# Shaping a nanobody against a Thiofilum diphosphokinase

Target sequence: MDENVERHLVYIGLGSNLGDSVTILRSALATLRSHSAIDTLRVSRLYRSKPIGPQNQPDYWNAVASFYTTLTPEVVLALLLAIEKQQGRERESSVRWGARTLDLDILLYEQCIMSTATLTIPHPYLTARAFVVYPLLDLDPKLVLPTGEALTNYLPSLQEQASTLEISAFTL

Starting nanobody sequence: EVKLVESGGGLVQPGGSLRLSCAASGSVFSLKYMGWYRQTPGKQRDLVADILITGDADYGDSVKGRFTISRDNTKNTVYLQMNSLKPEDTAVYYCYGRYGRFGDYWGQGTQVTVSS

The two are predicted to dock like this:
């Protein structure tokens, strides 16, 4: 049986605002890089943003990664959730507002548009957050959404958010 | 705007059962993470149980074997079946939901009282 297995380009968001966030993000990326189903992982610059909401929350550290995979969107979701769980959370401590160790989110999966019980692709907040759009443009400055619209079309609406977004000196 | 609305709390005798439910309204997509936390006066909120969008569940040590969490992603609703209730389970139970880095949501809380 001769089967051609296509590789799919996937973009994911990575974020952390609890613990040693740079180390947490580097560990998540290392896990992805070493995974047998993930090929050609690229990572954006690392960004730091001010929290939205309560003023006492730590800053968020944000990046985007891209990779090729033969995995379906649902299996990619399961993989990302397993990595989040492996990084853990404070199992012996109370939940604090805004405190999180690691978030991994599917942003794009090829030109796929889907909405199921477990997945919405493109990510519903993709074009509404500077901390998503700017790192995506690091990886592809000419990125075109599945709608046919250039991602750069959203930059004017994000100027205020962008003013609080800092590029980190740390490399992922 | 996403809002979480709890129901099912109340007064029950030791050894009894309650079922809590929590619906997320105002969202057209499933929350990645839903769960229940509880709080007694003067203490921080403690994890009771949580459940990922995939159905994977995790429990606090004091409730393992007695409580079961489940969810219906099409209704964006989480449930907590509480069996073999003890006086130390008395607390305000808060529904919690999370959509990655884009939002945390808390319910107003529902009182559970286990008393003879």
């Amino acid at each position: 049986m001769d089967e051609n297995v296509e590789r799919h380009l996937v973009y994911i968001g990575l974020g952390s605002n609890l613990g040693d966030s740079v180390t947490i993000l580097r560990s998540a990326l290392a896990t992805l890089r070493s995974h047998s189903a993930i090929d050609t992982l690229r990572v954006s610059r690392l960004y730091r943003s001010k929290p939205i909401g309560p003023q006492n929350q730590p800053d968020y550290w944000n990046a985007v990664a891209s990779f090729y995979t033969t995995l379906t969107p649902e299996v990619v979701l399961a993989l990302l959730l397993a990595i989040e769980k492996q990084q853990g959370r404070e199992r012996e401590s109370s939940v604090r507002w805004g405190a999180r160790t690691l978030d991994l989110d599917i942003l794009l999966y090829e030109q796929c548009i889907m909405s199921t019980a477990t997945l919405t692709i493109p990510h519903p907040y993709l074009t509404a957050r500077a901390f998503v759009v700017y790192p995506l443009l690091d990886l592809d400055p000419k990125l075109v959404l599945p709608t046919g619209e250039a991602l750069t079309n959203y930059l004017p609406s994000l100027q205020e958010q962008a003013s609080t977004l800092e590029i980190s000196a740390f490399t992922l | 705007e996403v809002k979480l609305v709890e129901s099912g709390g109340g007064l029950v005798q030791p050894g009894g059962s309650l079922r809590l439910s929590c619906a997320a309204s105002g969202s057209v997509f499933s929350l990645k993470y839903m769960g229940w936390y509880r709080q007694t006066p003067g203490k921080q909120r403690d994890l009771v149980a949580d459940i990922l969008i995939t159905g994977d569940a995790d429990y606090g040590d004091s409730v393992k074997g007695r409580f079961t969490i489940s969810r219906d992603n099409t209704k964006n609703t989480v449930y907590l079946q509480m069996n073999s209730l003890k006086p130390e389970d008395t607390a305000v139970y808060y529904c919690y939901g999370r959509y990655g880095r884009f939002g945390d949501y808390w319910g107003q809380g529902t009182q559970v009282t286990v008393s003879s």

The target is 2-amino-4-hydroxy-6-hydroxymethyldihydropteridine diphosphokinase from Thiofilum. The site on it includes strands bearing Asp103 and Asp105, a helix bearing Leu81 and Glu84, a basic loop with Arg89, Arg96 and Arg100, and a ring-rich patch around His123, Tyr125 and Phe131. The nanobody meets it with its three binding loops, CDR1 to CDR3, and part of its framework.

Every structure and outcome here comes from a computed assessment of the interface, not from measurement. Numbering is sequential along each chain and follows no antibody scheme. Below, residues belong to the nanobody unless marked as the target's. The starting design is the first running best.

## CDR1, CDR3 and the charged center

What happens with Asp50Arg in CDR2 and Phe102Arg in CDR3? The design ranks far lower than the start and is dropped. Asp50 originally forms a salt bridge with target Arg89, while Phe102 nestles against target His123, Tyr125 and Phe131. The edited nanobody cannot be placed reliably, so charge repulsion and lost aromatic packing are only plausible causes.

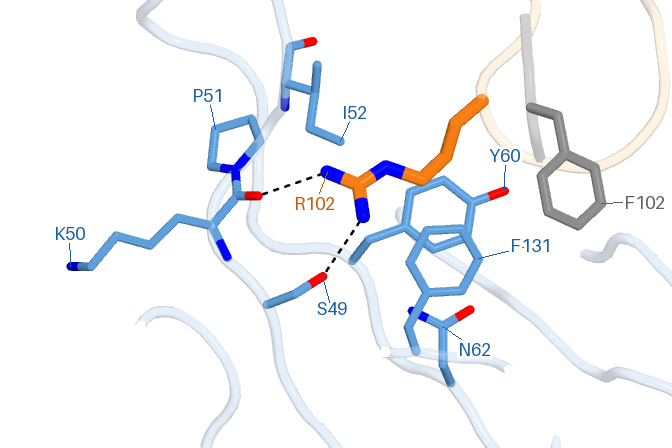
Phe102Arg, with the old side chain gray, the new one orange, and target residues including Ile52, Tyr60 and Phe131 blue. The close-ups each come from a single predicted structure, whose polar contacts are dashed; the description keeps to bonds found in a majority of the models.

How does Tyr33Trp in CDR1 fare? It ranks about level with the start, which remains the running best. The tyrosine has no consistent partner, whereas tryptophan lies against target Arg100. There seems to be room for the larger ring, but little to gain from it.

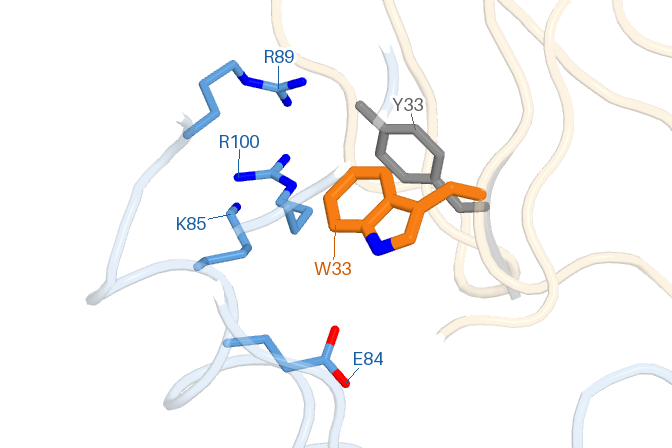
Tyr33Trp beside target Glu84, Lys85, Arg89 and Arg100.

What does Lys32Leu do in CDR1? Predicted affinity is essentially unchanged, and the edit is not kept. Lysine forms salt bridges with target Glu84 and Asp105 and a hydrogen bond to the backbone of target Leu104, while leucine only grazes target Leu77. The contacts do not explain why this loss costs so little.

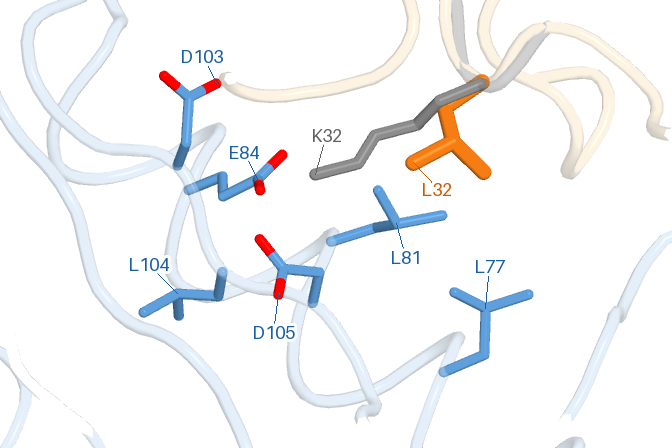
Lys32Leu among target Leu77, Glu84, Leu104 and Asp105.

And Phe29Leu in CDR1 with Gly100Lys in CDR3? The pair is expected to reduce affinity sharply and is discarded. Leu29 retains the packing on target Pro124 and Tyr125. The pose shifts, however, and Lys100 takes over bonds to target Leu104 and Asp105 from Lys32. The two lysines may be competing for one acidic spot.

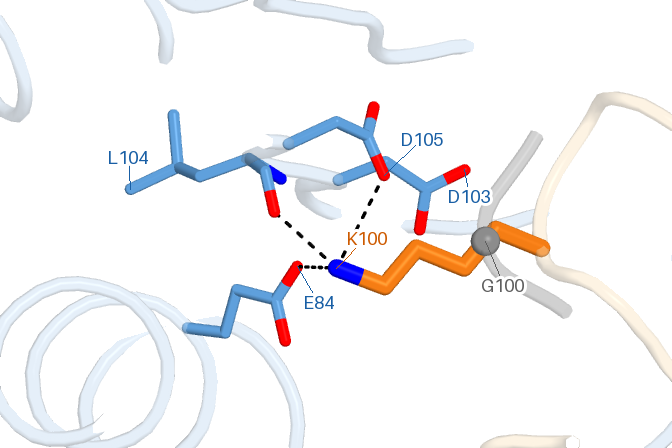
Gly100Lys with target Glu84, Asp103, Leu104 and Asp105.

What comes of Ser30Tyr, Ile53Ser and Gly100Asp, one in each CDR? The design ranks much lower, so the start stands. Tyr30 trades a hydrogen bond to the backbone of target Ala117 for packing on target Thr118 and Leu119, while Ser53 loses most of its contact with target Thr118. Asp100 pairs with target Arg129, but may be unwelcome where glycine lay close to target Asp103 and Asp105.

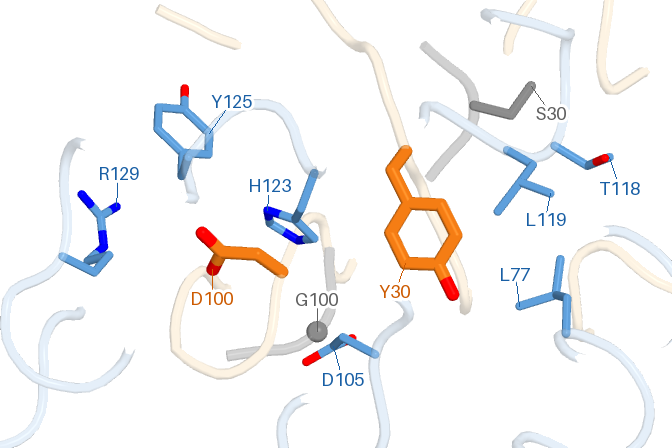
Ser30Tyr and Gly100Asp near target Thr118, Leu119 and Arg129, with the old binder overlaid on the new pose.

How about Asp58Leu in CDR2 with Arg101Lys and Tyr105Ala in CDR3? Together they rank lower and are set aside. Leu58 rests on target Glu92 in place of a salt bridge to target Arg89. Lys101 preserves arginine's contacts with target Tyr60, Asn62 and Phe131, and Ala105 gives up only a faint touch. The missing salt bridge is one likely cost.

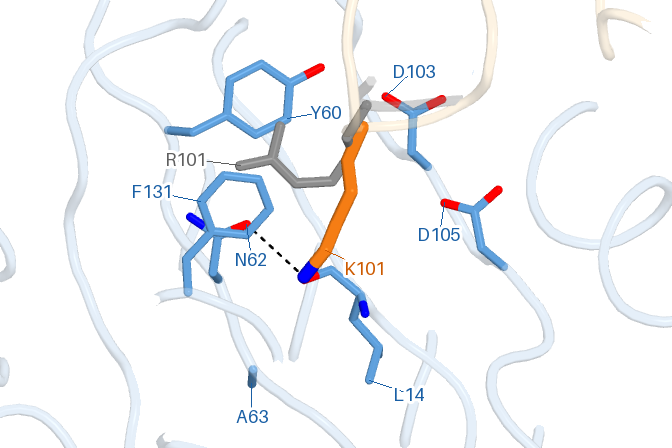
Arg101Lys amid target Leu14, Tyr60, Asn62 and Phe131.

## CDR2, CDR3 and the target's helix and basic loop

What is the effect of Leu52Ser in CDR2? It ranks higher and becomes the running best. Either side chain merely brushes target Leu81, but framework Leu47 now packs against target Arg89 and forms a backbone hydrogen bond with target Trp97. Thr54 also reaches target Leu77. The smaller residue may help indirectly, by letting its neighbors settle.

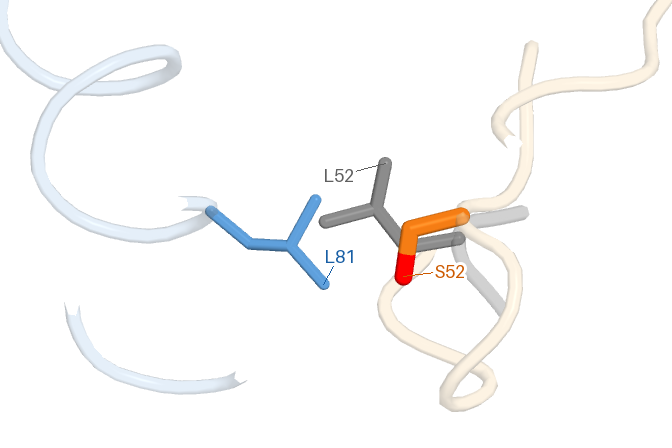
Leu52Ser next to target Leu81.

With Ser52 in place, what follows from Asp58Gly in CDR2 plus Gly100Leu and Phe102Asn in CDR3? Expected affinity falls steeply, and none is retained. The pose moves, with Leu100 occupying much of Phe102's former patch and Asn102 hydrogen bonding to target Ser49. Positions 50 and 58 both lose their salt bridges to target Arg89, so refilling the patch apparently cannot offset the wider disruption.

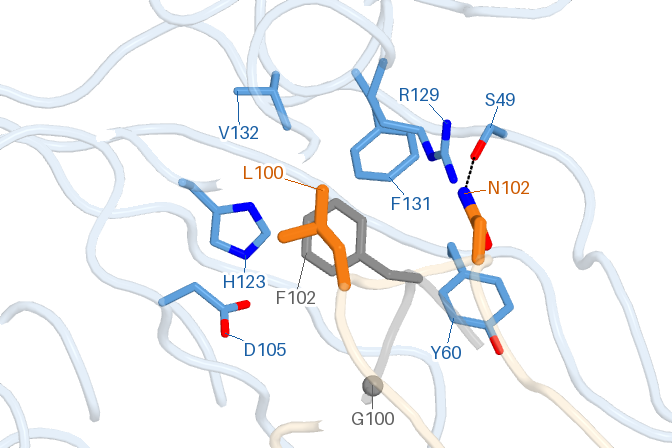
Phe102Asn and Gly100Leu with target Ser49, Tyr60, His123 and Phe131.

Where do Asp50Tyr in CDR2 and Gly100Pro in CDR3 lead? This design ranks far below the running best and is rejected. Asp50 bridges target Arg89 and Arg100, whereas tyrosine finds no lasting partner. Proline presses against target Arg100 and Asp103. Lost charge pairing, a stiffer CDR3 or both could be responsible.

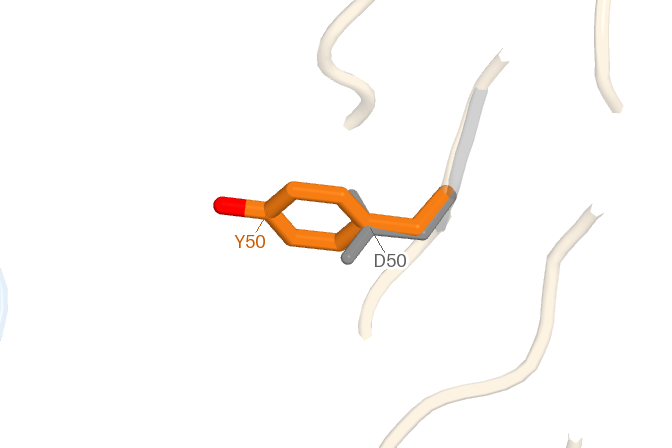
Asp50Tyr, with the old binder overlaid on the new pose and no target residue near enough to draw.

What if the three loops take Tyr33Ile, Thr54Ser and Tyr99Phe? The result ranks lower and is not adopted. In the running best, Tyr33 now hydrogen bonds to target Glu84 and lies against target Arg100; isoleucine hardly reaches the latter. Ser54 loosens the packing on target Leu77 and Leu81, while Phe99 stays on its patch despite a shifted pose. Shortening the side chains at 33 and 54 may explain the decline.

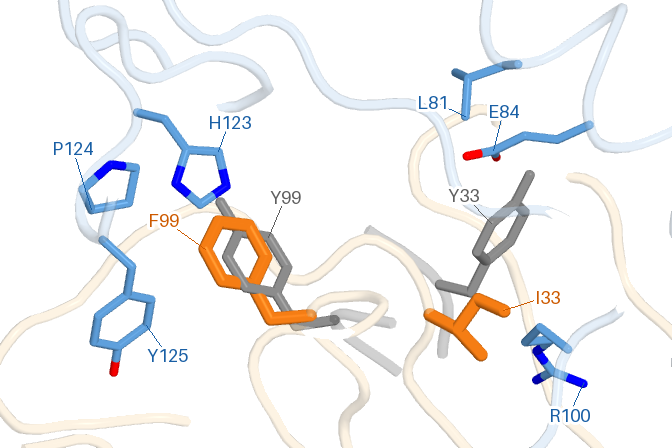
Tyr99Phe and Tyr33Ile with target Glu84, Arg100, His123 and Tyr125.

How do Asp50Glu in CDR2 and Arg101Tyr in CDR3 compare? The ranking holds steady, and so does the running best. Glutamate keeps the salt bridges to target Arg89 and Arg100. Tyr101 sits in arginine's pocket, against target Gly13, Tyr60 and Phe131, suggesting that a positive charge is dispensable there.

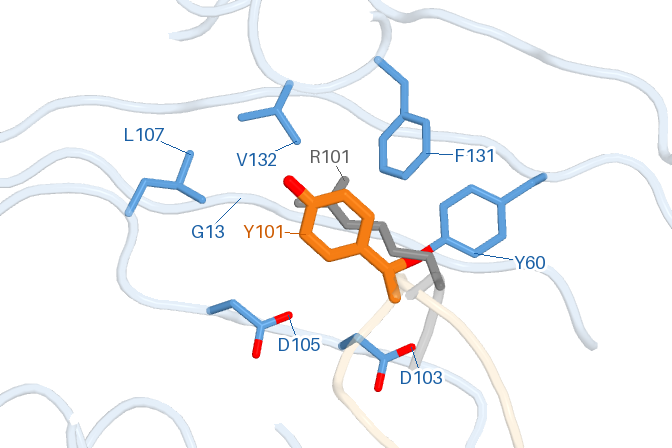
Arg101Tyr among target Gly13, Tyr60, Asp105 and Phe131.

What about Ile53Leu and Asp56Asn in CDR2 with Asp104Pro in CDR3? They are expected to reduce affinity greatly and are left behind. Leu53 still meets target Thr118, but two salt bridges disappear: Asp56 to target Lys85, and Asp104 to target Arg96. Removing acids opposite this basic surface probably hurts, and proline may also strain the loop.

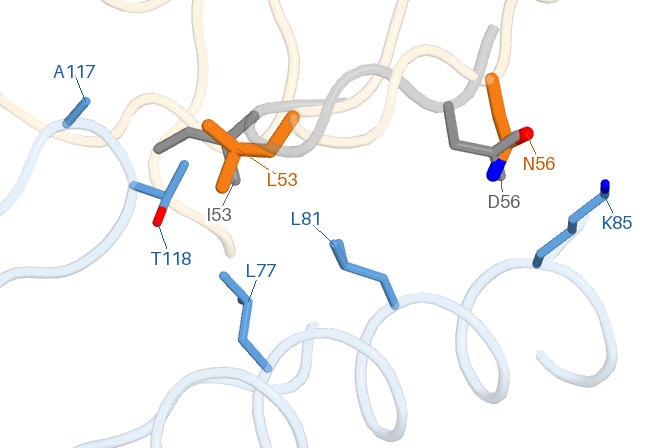
Ile53Leu and Asp56Asn near target Leu81, Lys85 and Thr118.

What do Thr54Ile in CDR2 and Arg98Lys in CDR3 bring? The design ranks higher, and both edits join Ser52 in the running best. Ile54 adds target Ala78 to its contacts with target Leu77 and Leu81, matching a nonpolar helix face. Lys98 keeps the salt bridge to target Asp103 without arginine's close approach to the like-charged target Arg96. Either change could account for the gain.

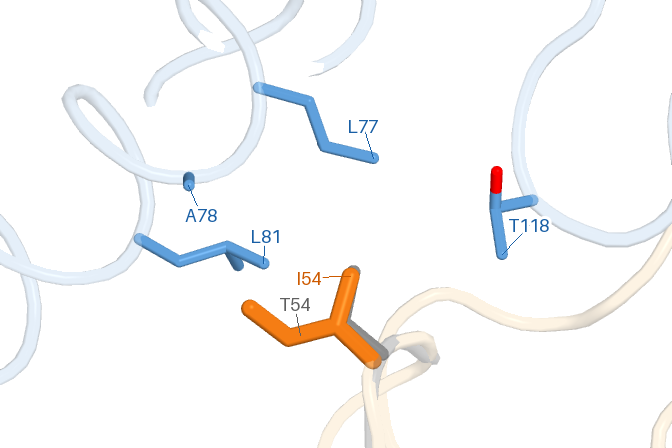
Thr54Ile against target Leu77, Ala78 and Leu81.

## The strand pocket and the CDR1 edge

How does CDR3 respond to Tyr96Trp and Arg101Met? Predicted affinity stays about the same, so neither is carried forward. Trp96 leans on target Arg100, where tyrosine only skimmed target Arg96. Met101 gives up the hydrogen bond to target Asn62 but packs along target Gly13, Leu14 and Gly15, again suggesting that the pocket accepts a neutral occupant.

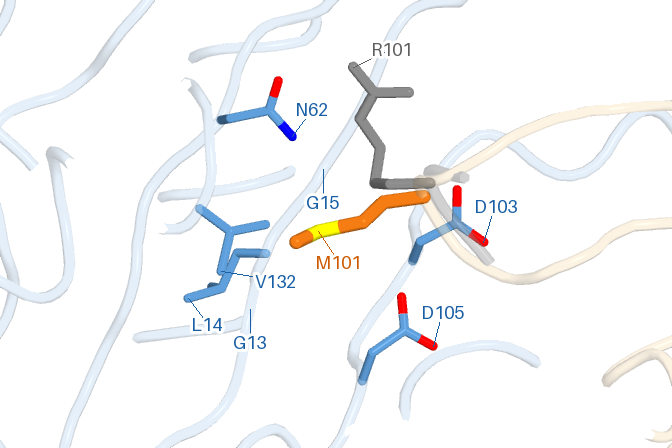
Arg101Met beside target Gly13, Leu14, Gly15 and Asn62.

What does Tyr33Asn do on its own in CDR1? It ranks lower, and tyrosine stays. The ring spans target Leu81 and Arg100 and hydrogen bonds to target Glu84, whereas asparagine makes only a glancing contact with target Arg89. Asp50 and Asp56 each lose a salt bridge too, so a large ring here may support the surrounding interface.

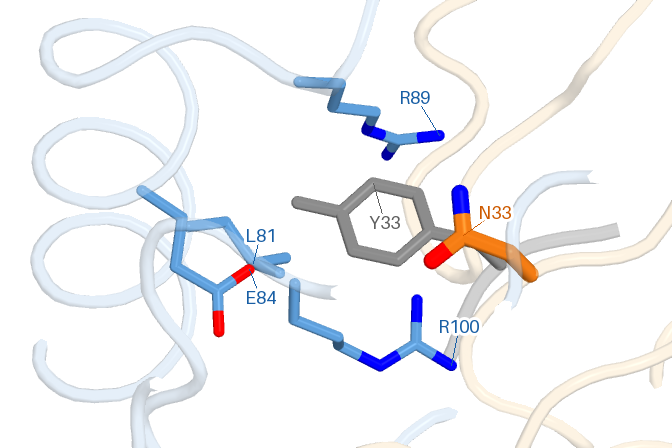
Tyr33Asn with target Leu81, Glu84, Arg89 and Arg100.

And Ser30Lys in CDR1 with Tyr105Arg in CDR3? The design roughly ties with the running best and does not replace it. Lys30 exchanges a hydrogen bond to the backbone of target Ala117 for bonds to target Ser115, Thr116 and Thr120, while Arg105 has no regular partner. The extra polar bonds may do little more than replace bonds to water.

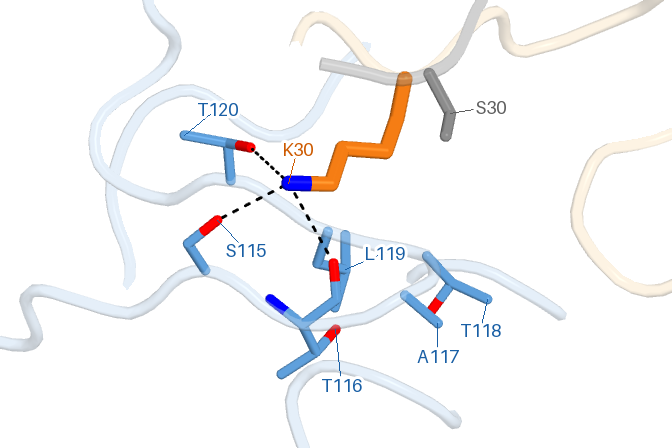
Ser30Lys along target Ser115, Thr116, Ala117 and Thr120.

What results from Ala57Pro in CDR2 with Tyr99Asp and Arg101Ile in CDR3? The trio is expected to enhance affinity and is kept. Pro57 gains a light touch on target Lys85. Asp99 replaces broad ring packing with a focused contact and hydrogen bond to target His123. Ile101 loses the bond to target Asn62, but packs against target Gly13, Leu14 and Phe131 and bonds through its backbone to target Asp105. Lys32 also gains a salt bridge to target Asp103. A nonpolar pocket occupant may help, though no single edit can be credited.

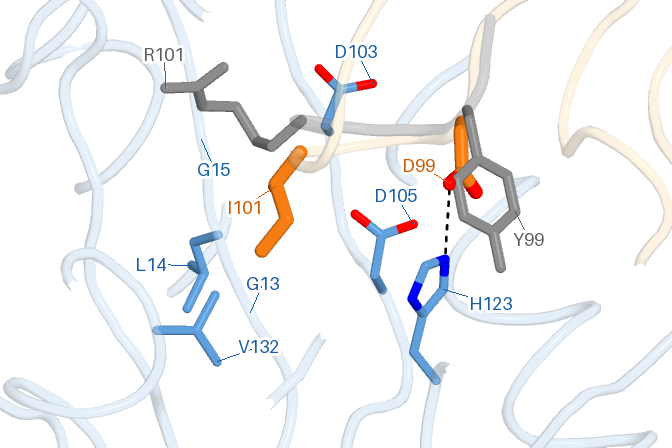
Arg101Ile and Tyr99Asp with target Gly13, Leu14, Asp105 and His123.

## The whole interface

The best design overall carries Leu52Ser, Thr54Ile, Ala57Pro, Arg98Lys, Tyr99Asp and Arg101Ile. It ranks far higher than the start, and its interface is predicted with confidence.

Final sequence: EVKLVESGGGLVQPGGSLRLSCAASGSVFSLKYMGWYRQTPGKQRDLVADISIIGDPDYGDSVKGRFTISRDNTKNTVYLQMNSLKPEDTAVYYCYGKDGIFGDYWGQGTQVTVSS

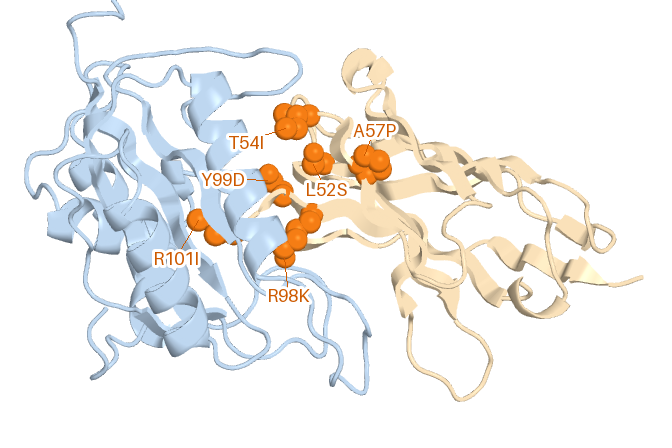
The final complex, with the target pale blue, the nanobody pale orange and side chains that differ from the start as orange spheres.

The predictions favor acids at nanobody positions 50, 56, 58 and 104, facing target Lys85, Arg89, Arg96 and Arg100. Along the target's helix, they favor a small serine at 52, nonpolar side chains at 53 and 54, and a large aromatic ring at 33. Of these preferences, only those at 33 and 52 rest on single edits.

In CDR3, the favored arrangement has Lys98 paired with target Asp103, Asp99 bonded to target His123, and Phe102 on the ring-rich patch. Position 101 appears to need a side chain that fills the pocket, with no charge required. Positions 30 and 32 tolerate the substitutions tried despite their polar bonds.

The changes to avoid are removing the acids, shrinking Tyr33, putting a polar or charged residue at 102, and replacing Gly100. Every design that gives up that glycine ranks far lower, although each also carries other edits.